The target was an archaeal pyridoxamine 5'-phosphate oxidase N-terminal domain-containing protein, with this sequence: MVKFTPKEIKFLKANEGCRVATSADDNPHISPVTYYFEDGYFYFATDYDTKKYFNLKKNKNIAISVDIYNPGKHKGVVVQGVSTFIEKGSEFKRLYDIFYKNFAWVRAMAWKEGEAPFVKITPKKKASWGIG

The starting binder was a nanobody (VHH) of 121 residues: EVQLVESGGGVVQPGGSLRLSCAASGFIKGILPMYWYRQAAGIERELIARITFGGSTDYVDSVKGRFTISRDNSENTMYLQMNSLRAEDTGLYYCAADVLLDTSGIPTRYWGQGTLVTVSS

Folding the sequences together gives this model.
């Protein structure tokens, strides 16, 4: 398992937005999502009718970037890894409860099993800058 | 297609009242904060009131005590009750909303076209 430094963990837990890169058929796609970082894994939700969902069904390879742009003080963490879907069951419920507790947007729109899966990212490579 | 449509603008004398509405329509999964902005001639658009999904409100000092923002989440509609209107309240009033279109958790801000409020004798 990829190990993050304490400073990288602090940075990842202090942020909630990232850019997610997916691909299929040599066609890349990037889009913003809210993520949750826990125990070296990244989680986000997606709808079943999104490009990222269709890409990840064909190709589990995924990348994310969490960064803060300030001129002269750029910092970020980038990760390449593999994805798995969490569509139902106790792990879905656990993640839903975490998202509901931690994110106001989840409380504003709430959903159930079958409406939108979670994606778990297992990191394989990482890099960071401006963090230490 | 998400649309925000303002209504309720008009001509009113100083000291009068108007009630503005902003209705959101289209494919919407949720609406986070909603906002009222106003723009007087030759001035940049300014935020005057904000209301969260949970009902918490914020106002700029120039409208506190005179304007009341409210929302009806079941109708996706926001209101601005404007009392004790002054000449300097004249301008275009825009609604804005941070709208959730999917479970990414990243809202998109949408704007209405504006409704004109004229306060004159």
């Amino acid at each position: 398992m990829v190990k993050f430094t304490p400073k990288e963990i602090k940075f990842l837990k202090a942020n909630e937005g990232c850019r997610v890169a997916t691909s299929a058929d040599d066609n890349p796609h990037i889009s913003p999502v809210t993520y949750y970082f826990e125990d070296g894994y990244f989680y986000f939700a997606t709808d079943y009718d999104t490009k990222k969902y269709f890409n990840l069904k064909k190709n589990k390879n995924i990348a994310i970037s969490v960064d803060i742009y300030n001129p002269g003080k750029h910092k970020g963490v980038v990760v390449q890894g593999v994805s798995t879907f969490i569509e139902k069951g106790s792990e879905f419920k656990r993640l839903y409860d975490i998202f509901y507790k931690n994110f106001a947007w989840v409380r504003a729109m709430a959903w159930k099993e079958g409406e939108a899966p979670f994606v778990k990212i297992t990191p394989k490579k990482k890099a960071s800058w401006g963090i230490g | 297609e998400v649309q925000l449509v303002e209504s309720g603008g008009g001509v009113v004398q100083p000291g009068g009242s108007l009630r503005l509405s902003c209705a959101a329509s289209g494919f919407i999964k949720g609406i986070l904060p909603m906002y009222w902005y106003r723009q007087a001639a030759g001035i940049e658009r300014e935020l005057i009131a904000r209301i969260t999904f949970g009902g918490s409100t914020d106002y700029v000092d120039s409208v506190k005590g005179r304007f009341t923002i409210s929302r009806d989440n079941s109708e996706n509609t926001m209101y601005l009750q404007m009392n004790s209107l002054r000449a300097e309240d004249t301008g275009l009033y825009y609604c804005a909303a941070d709208v959730l279109l999917d479970t990414s958790g990243i809202p998109t801000r949408y704007w209405g076209q504006g409704t004109l409020v004229t306060v004159s004798s």

The site spanned target strands bearing Pro32, Val33 and Thr34, a loop bearing Thr46 and Asp47, and a helical stretch bearing Trp105, Ala108 and Met109. Of the binder's three binding loops, CDR3 reached all of these regions, while CDR1 and CDR2 lay against the helix, with CDR1 also reaching Asp47. Numbering is sequential along each chain and follows no antibody scheme.

All structures and effects on binding were computed predictions, not measurements. Each variant was made from the best binder so far, called the working design, and compared with it.

## Variant 1: position 32

In terms of predicted binding, phenylalanine in place of Leu32 was a step backward from the starting design. The CDR1 leucine had rested against the target's Trp105. Phenylalanine is also hydrophobic, but its rigid ring may have fitted the space less well. The variant could not be placed reliably on the target, so that explanation remained an inference.

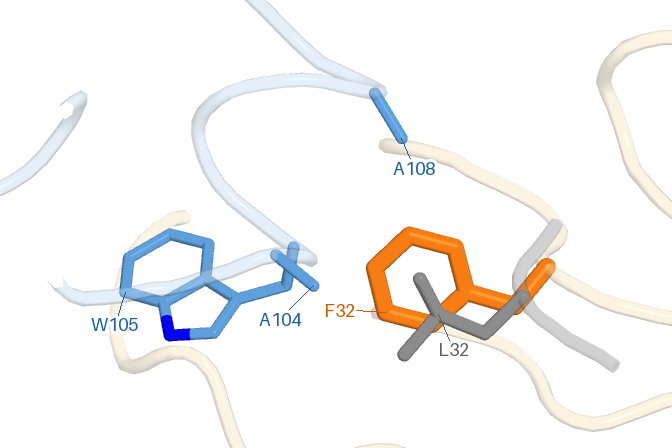
Phenylalanine (orange) in place of the binder's Leu32 (gray), with target residues Ala104, Trp105 and Ala108 (blue). Dashes in these pictures mark polar contacts in a single prediction; the text follows the consensus of the predictions, so the two can differ.

## Variant 2: position 53

Predicted affinity went down with leucine in place of Phe53. This CDR2 ring had covered Ala108 on the target helix. No dependable arrangement emerged for the variant, but a flat ring may cover the surface around a small alanine better than a branched chain does.

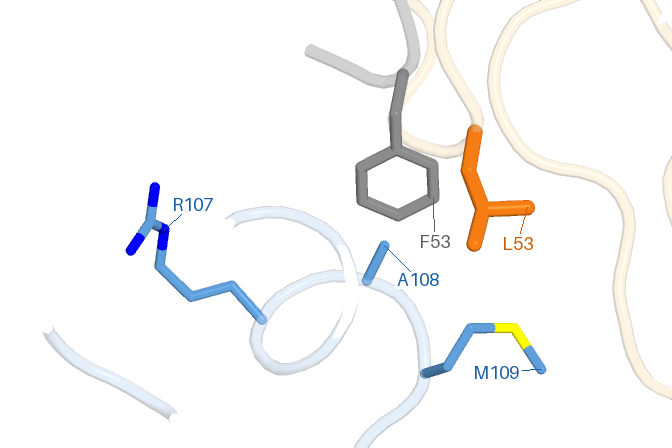
Leucine in place of the binder's Phe53, with target residues Arg107, Ala108 and Met109.

## Variant 3: position 53

The binder next received arginine in place of Phe53, and its expected affinity fell. The complex was too uncertain for new contacts to be read. A flexible, positive side chain would plausibly be a poor partner for the target's nonpolar Ala108, especially beside the target's own Arg107.

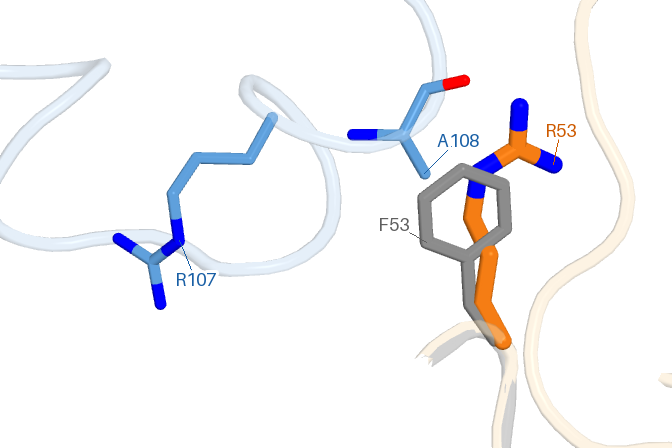
Arginine in place of the binder's Phe53, laid onto the earlier design's pose, with target residues Arg107 and Ala108.

## Variant 4: position 104

Arginine in place of Ser104 was a loss for predicted binding. The CDR3 serine had touched the target's Val33 and used its backbone to hydrogen-bond with Thr34. Such bonds require the chains to approach closely, which a long arginine may have prevented, although the variant's position on the target was unresolved.

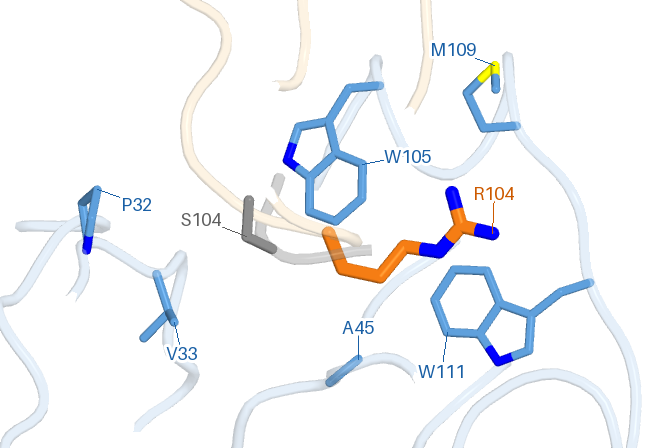
Arginine in place of the binder's Ser104, with target residues including Val33, Ala45 and Trp105.

## Variant 5: position 106

For modelled binding, tryptophan in place of Ile106 was an improvement. The CDR3 isoleucine had lain against the target's Pro32 and Val33. Tryptophan kept both contacts, reached Arg19 and formed a hydrogen bond to the Val33 backbone. Its broad ring system and NH donor apparently outweighed the loss of a backbone hydrogen bond from the binder's Gly105 to the target's Thr34. This variant became the working design.

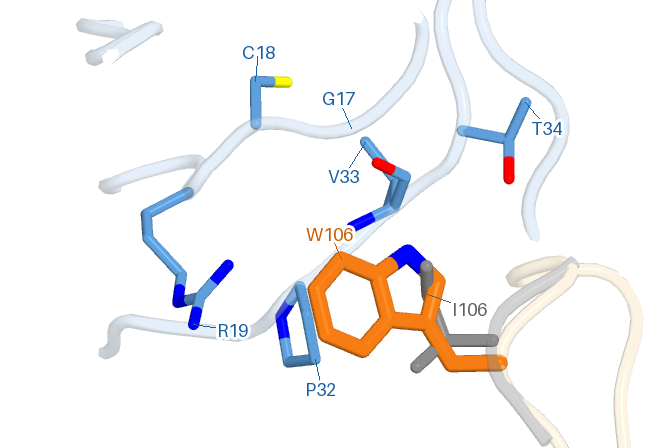
Tryptophan in place of the binder's Ile106, with target residues including Arg19, Pro32 and Val33.

## Variant 6: positions 53 and 106

With tyrosine in place of Phe53 and isoleucine in place of Trp106, predicted affinity dropped sharply. The first substitution added a hydroxyl to the ring that had covered the target's Ala108, and the second removed the tryptophan that had reached Arg19 and the Val33 backbone. Undoing the earlier gain probably contributed. The tyrosine's share was unclear, and there was no trustworthy structure to consult.

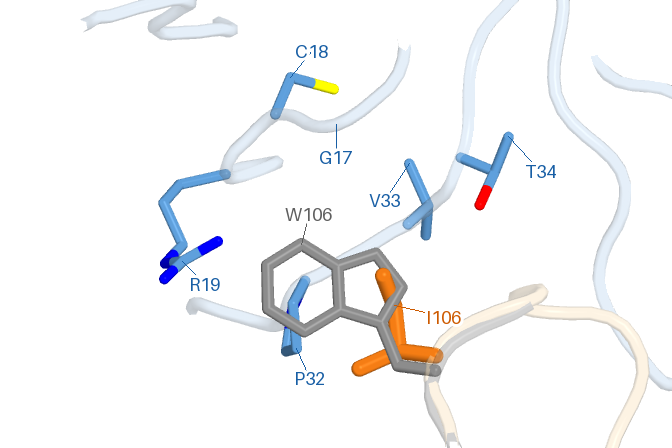
Isoleucine in place of the binder's Trp106, with target residues including Arg19, Pro32 and Val33.

## Variant 7: positions 103 and 106

When the binder took alanine in place of Thr103 and isoleucine in place of Trp106, its computed affinity fell steeply. The CDR3 threonine had hydrogen-bonded to the target's Asp47 and Thr46 backbone, and had touched Trp105 and Trp111. Alanine cannot make side-chain hydrogen bonds, but the binder's tryptophan was removed at the same time and the complex was poorly defined, so the loss could not be assigned to alanine.

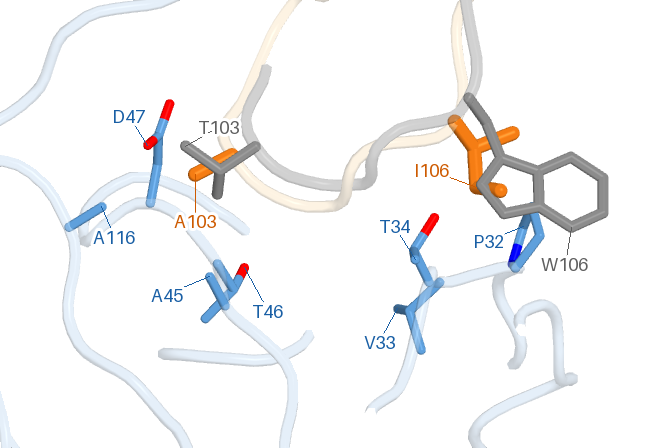
Alanine in place of the binder's Thr103 and isoleucine in place of its Trp106, with target residues including Pro32, Val33, Thr46 and Asp47.

## Variant 8: positions 103 and 104

Valine in place of Thr103, together with methionine in place of Ser104, was a large loss for predicted binding. Both CDR3 residues gave up a hydroxyl, one beside the target's Thr46 and Asp47, the other beside Val33 and Thr34. Lost polar contacts or the bulk of methionine could have mattered, but the variant gave no reliable geometry, and the effects were not separable.

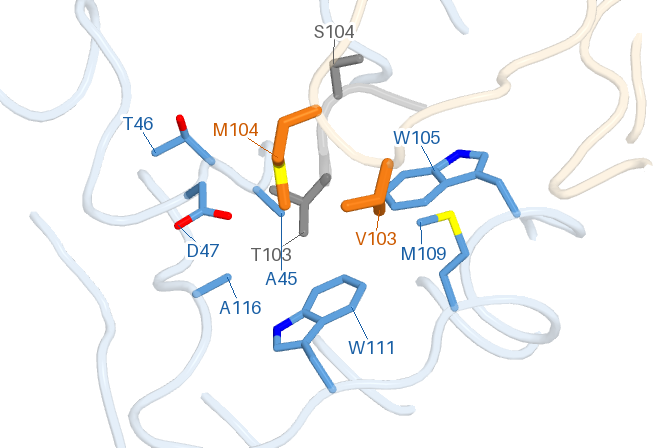
Valine in place of the binder's Thr103 and methionine in place of its Ser104, with target residues including Ala45, Thr46, Asp47 and Trp105.

## Variant 9: position 100

In terms of expected binding, asparagine in place of Leu100 was a long step backward. The CDR3 leucine had nestled against the target's Trp105 and Met109, both hydrophobic. Where the asparagine would sit was uncertain, but a polar amide is costly to bury and probably suited that surface poorly.

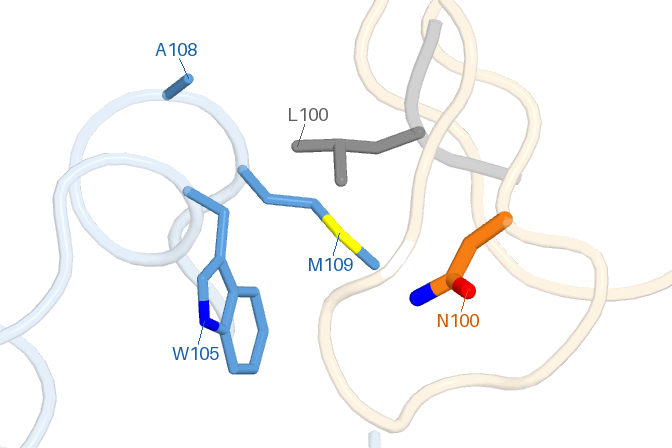
Asparagine in place of the binder's Leu100, with target residues Trp105, Ala108 and Met109.

## Variant 10: position 54

Predicted affinity went up greatly with glutamate in place of Gly54. The CDR2 glycine had made no lasting contact with the target, whereas glutamate formed a salt bridge with Arg107 on the target helix. The likely benefit was a new pairing of opposite charges from a previously unused position. Glu54 joined Trp106 in the working design.

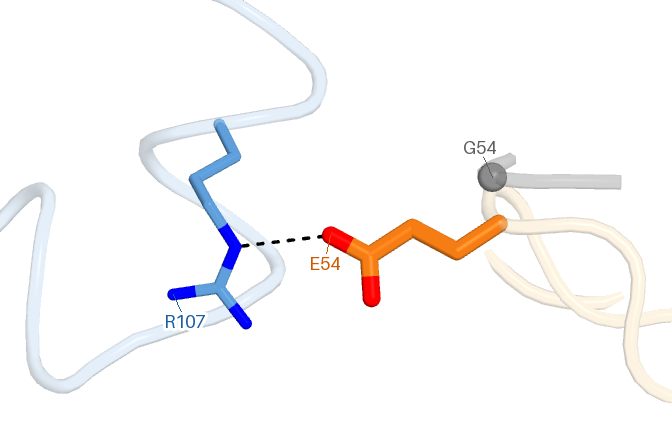
Glutamate in place of the binder's Gly54, with the target's Arg107.

## Variant 11: position 29

The binder was modified with proline in place of Lys29, and its modelled affinity fell markedly. The CDR1 lysine had formed a salt bridge with the target's Asp47 and leaned on Met109. Proline retained only the Met109 contact. This pointed to the charge pair as important, although proline may also have constrained the loop.

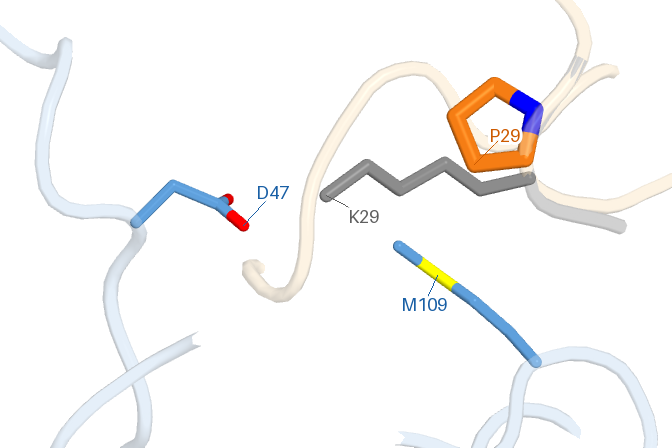
Proline in place of the binder's Lys29, with target residues Asp47 and Met109.

## Variant 12: position 106

Valine in place of Trp106 was a loss for computed binding. In the working design, tryptophan spanned the target's Gly17, Arg19, Pro32 and Val33 and hydrogen-bonded to the Val33 backbone. Valine touched only Pro32 and Val33. Nearby, the binder's Gly105 gained a backbone hydrogen bond to the target's Thr34, while its Ser104 lost one. Like isoleucine, valine seemed too small to cover the whole patch.

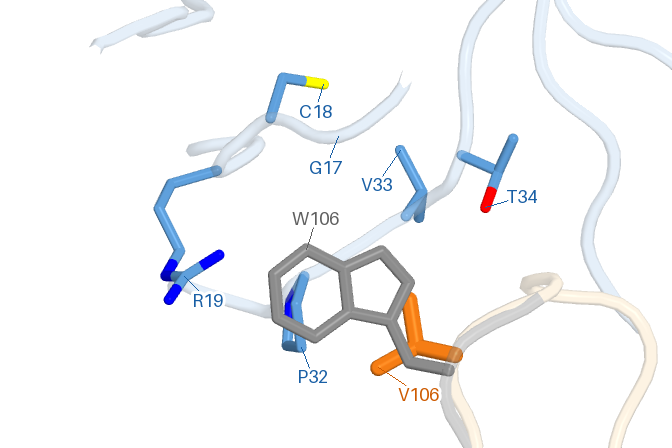
Valine in place of the binder's Trp106, with target residues including Gly17, Arg19, Pro32 and Val33.

## Variant 13: position 103

For predicted binding, valine in place of Thr103 was a step back from the working design. Valine has nearly the shape of threonine, with a methyl replacing the hydroxyl. It kept the backbone hydrogen bond to the target's Asp47 and added packing against Ala45, Thr46 and Met109, but lost the side-chain bonds to Asp47 and the Thr46 backbone. The extra nonpolar contact apparently did not compensate in this setting.

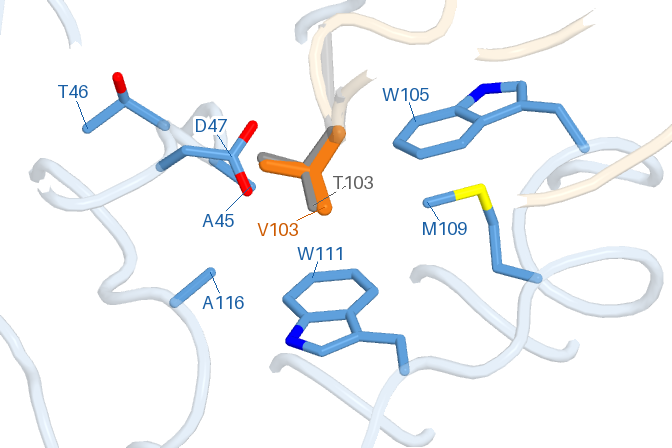
Valine in place of the binder's Thr103, with target residues including Ala45, Thr46, Asp47 and Met109.

## Variant 14: position 106

Expected affinity went far down with arginine in place of Trp106. The tryptophan's contacts across the target strands disappeared, along with its hydrogen bond to Val33, and the new positive charge lay close to the target's Arg19. Repulsion on top of lost packing would explain why arginine fared worse than valine had here.

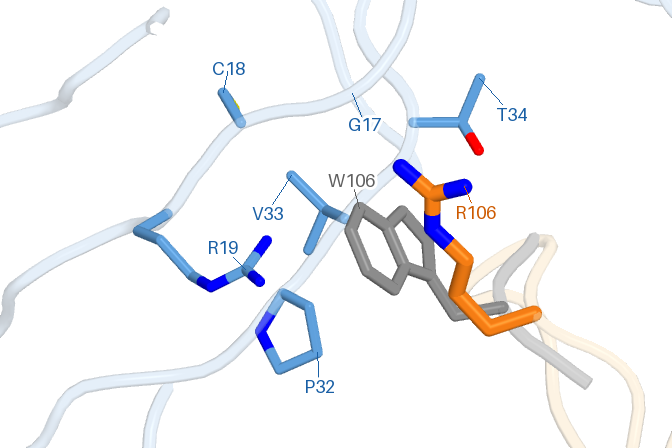
Arginine in place of the binder's Trp106, with target residues including Gly17, Arg19, Pro32 and Val33.

## Variant 15: position 103

With tryptophan in place of Thr103, the binder's predicted affinity fell heavily. Threonine had been tucked among the target's Asp47, Trp111 and Ala116 while bonding to the Thr46 backbone. No convincing bound arrangement was found for the variant. The simplest inference was that tryptophan was too large for this recess.

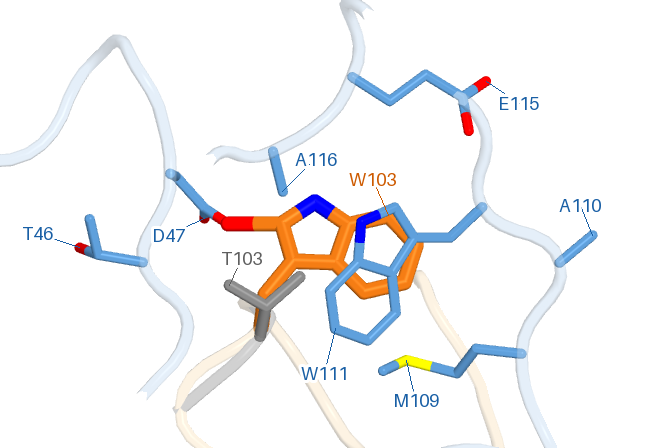
Tryptophan in place of the binder's Thr103, with target residues including Thr46, Asp47, Trp111 and Ala116.

## Variant 16: position 103

Isoleucine in place of Thr103 was a major loss for modelled binding. It touched the target's Ala45, Asp47, Trp105, Met109 and Trp111 and kept the backbone hydrogen bond to Asp47, but the hydroxyl's bonds and the Ala116 contact were gone. Isoleucine is one carbon larger than valine and cost more, which suggested crowding. Touching more of the target did not guarantee a better fit.

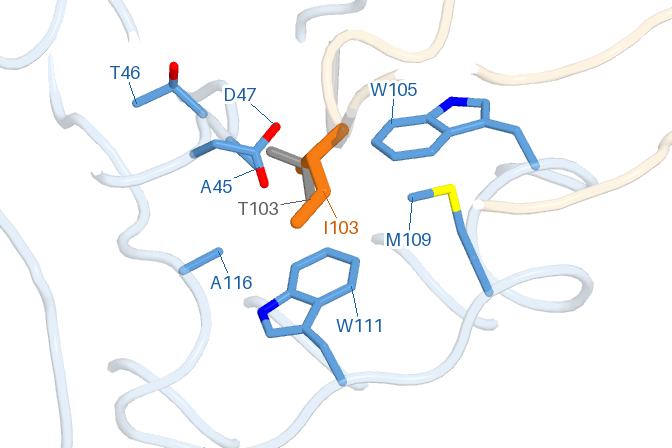
Isoleucine in place of the binder's Thr103, with target residues including Ala45, Asp47, Trp105, Met109 and Trp111.

## Variant 17: positions 33 and 103

In terms of predicted binding, isoleucine in place of Pro33 combined with alanine in place of Thr103 was an improvement. Alanine gave up the hydroxyl's hydrogen bonds, but settled against the target's Ala45 and Thr46 and kept the backbone bond to Asp47. Binder position 33, in CDR1, had no persistent target contact before or after, although the neighbouring Leu32 now reached the target's Ala104.

Removing proline may have let CDR1 adjust, and alanine may have fitted the recess easily, but neither substitution could be credited alone. The pair did show that the hydroxyl was dispensable in this combination. Both were carried into the working design.

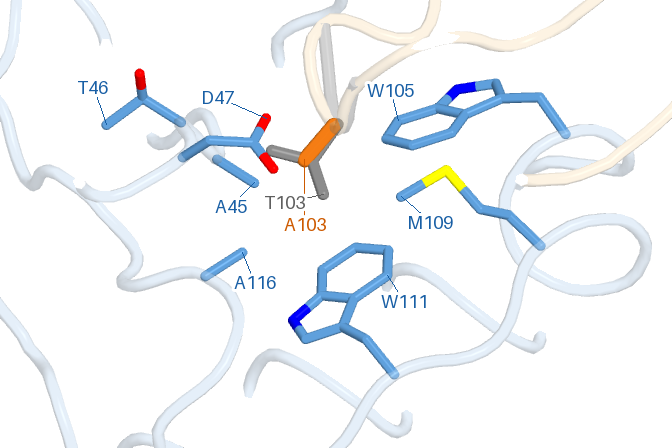
Alanine in place of the binder's Thr103, with target residues including Ala45, Thr46 and Asp47.

## Variant 18: position 105

Computed affinity dropped steeply with isoleucine in place of Gly105. The CDR3 glycine had only grazed the target's Thr34 and Trp105, whereas isoleucine pressed against Pro32 and Val33. The binder's Ala103 gained contact with the target's Trp111, and the binder's Ser104 gained hydrogen bonds to the target's Lys52 and Ala45 backbone while losing one to Thr34. The binder's Trp106 also came away from the target's Gly17 and Arg19. The added bulk seemed to have shifted the loop out of a more favorable arrangement, and the substitution was not kept.

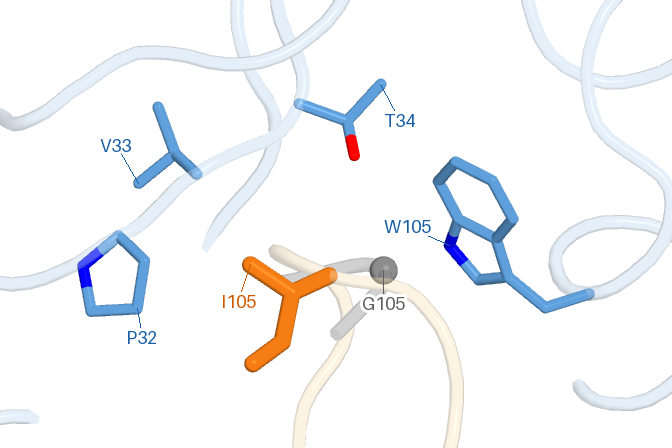
Isoleucine in place of the binder's Gly105, with target residues Pro32, Val33, Thr34 and Trp105.

## The resulting design

The best design overall carried isoleucine in place of Pro33, glutamate in place of Gly54, alanine in place of Thr103 and tryptophan in place of Ile106. It was predicted to bind far better than the starting nanobody, and its interface was modelled with confidence.

Its sequence was: EVQLVESGGGVVQPGGSLRLSCAASGFIKGILIMYWYRQAAGIERELIARITFEGSTDYVDSVKGRFTISRDNSENTMYLQMNSLRAEDTGLYYCAADVLLDASGWPTRYWGQGTLVTVSS

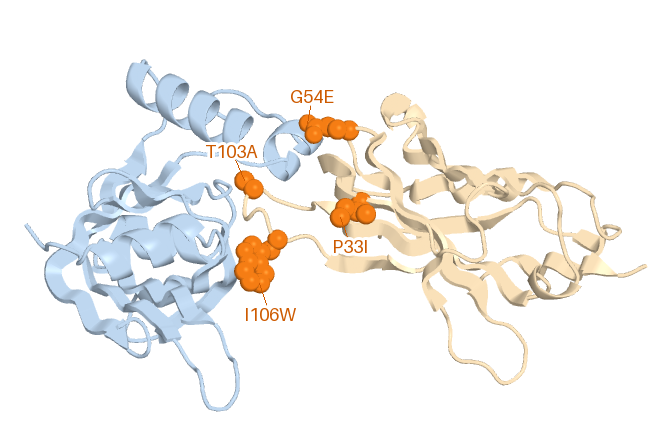
The whole final complex, with the target in pale blue, the binder in pale orange and the side chains that differ from the start as orange spheres.

## What the predictions favored

Against the target strands, the predictions favored tryptophan at binder position 106, broad enough to cover Gly17, Arg19, Pro32 and Val33 and able to donate a hydrogen bond. Smaller aliphatic residues did less well there, and a positive charge did much worse. The preceding CDR3 residues were best kept small: Ala103 and Ser104 made backbone hydrogen bonds to the target's Asp47 and Thr34, respectively, and Gly105 appeared to leave room for the tryptophan. Alanine at 103 was favored over threonine only in company with Ile33, while valine, isoleucine and tryptophan at 103 were all disfavored.

Against the target helix, the predictions favored hydrophobic side chains of particular shapes: leucines at binder positions 32 and 100 on the target's Trp105, and phenylalanine at 53 over the target's Ala108. Complementary charges flanked this packing, with the binder's Lys29 paired to the target's Asp47 and the binder's Glu54 to the target's Arg107. The binder's Asp102 remained near the like-charged Asp47, a possible weakness that no variant tested. The changes to avoid were added bulk at binder positions 103 to 105, a polar residue at 100, loss of the lysine at 29, and arginine at 53 or 106, where the target already presented arginines of its own.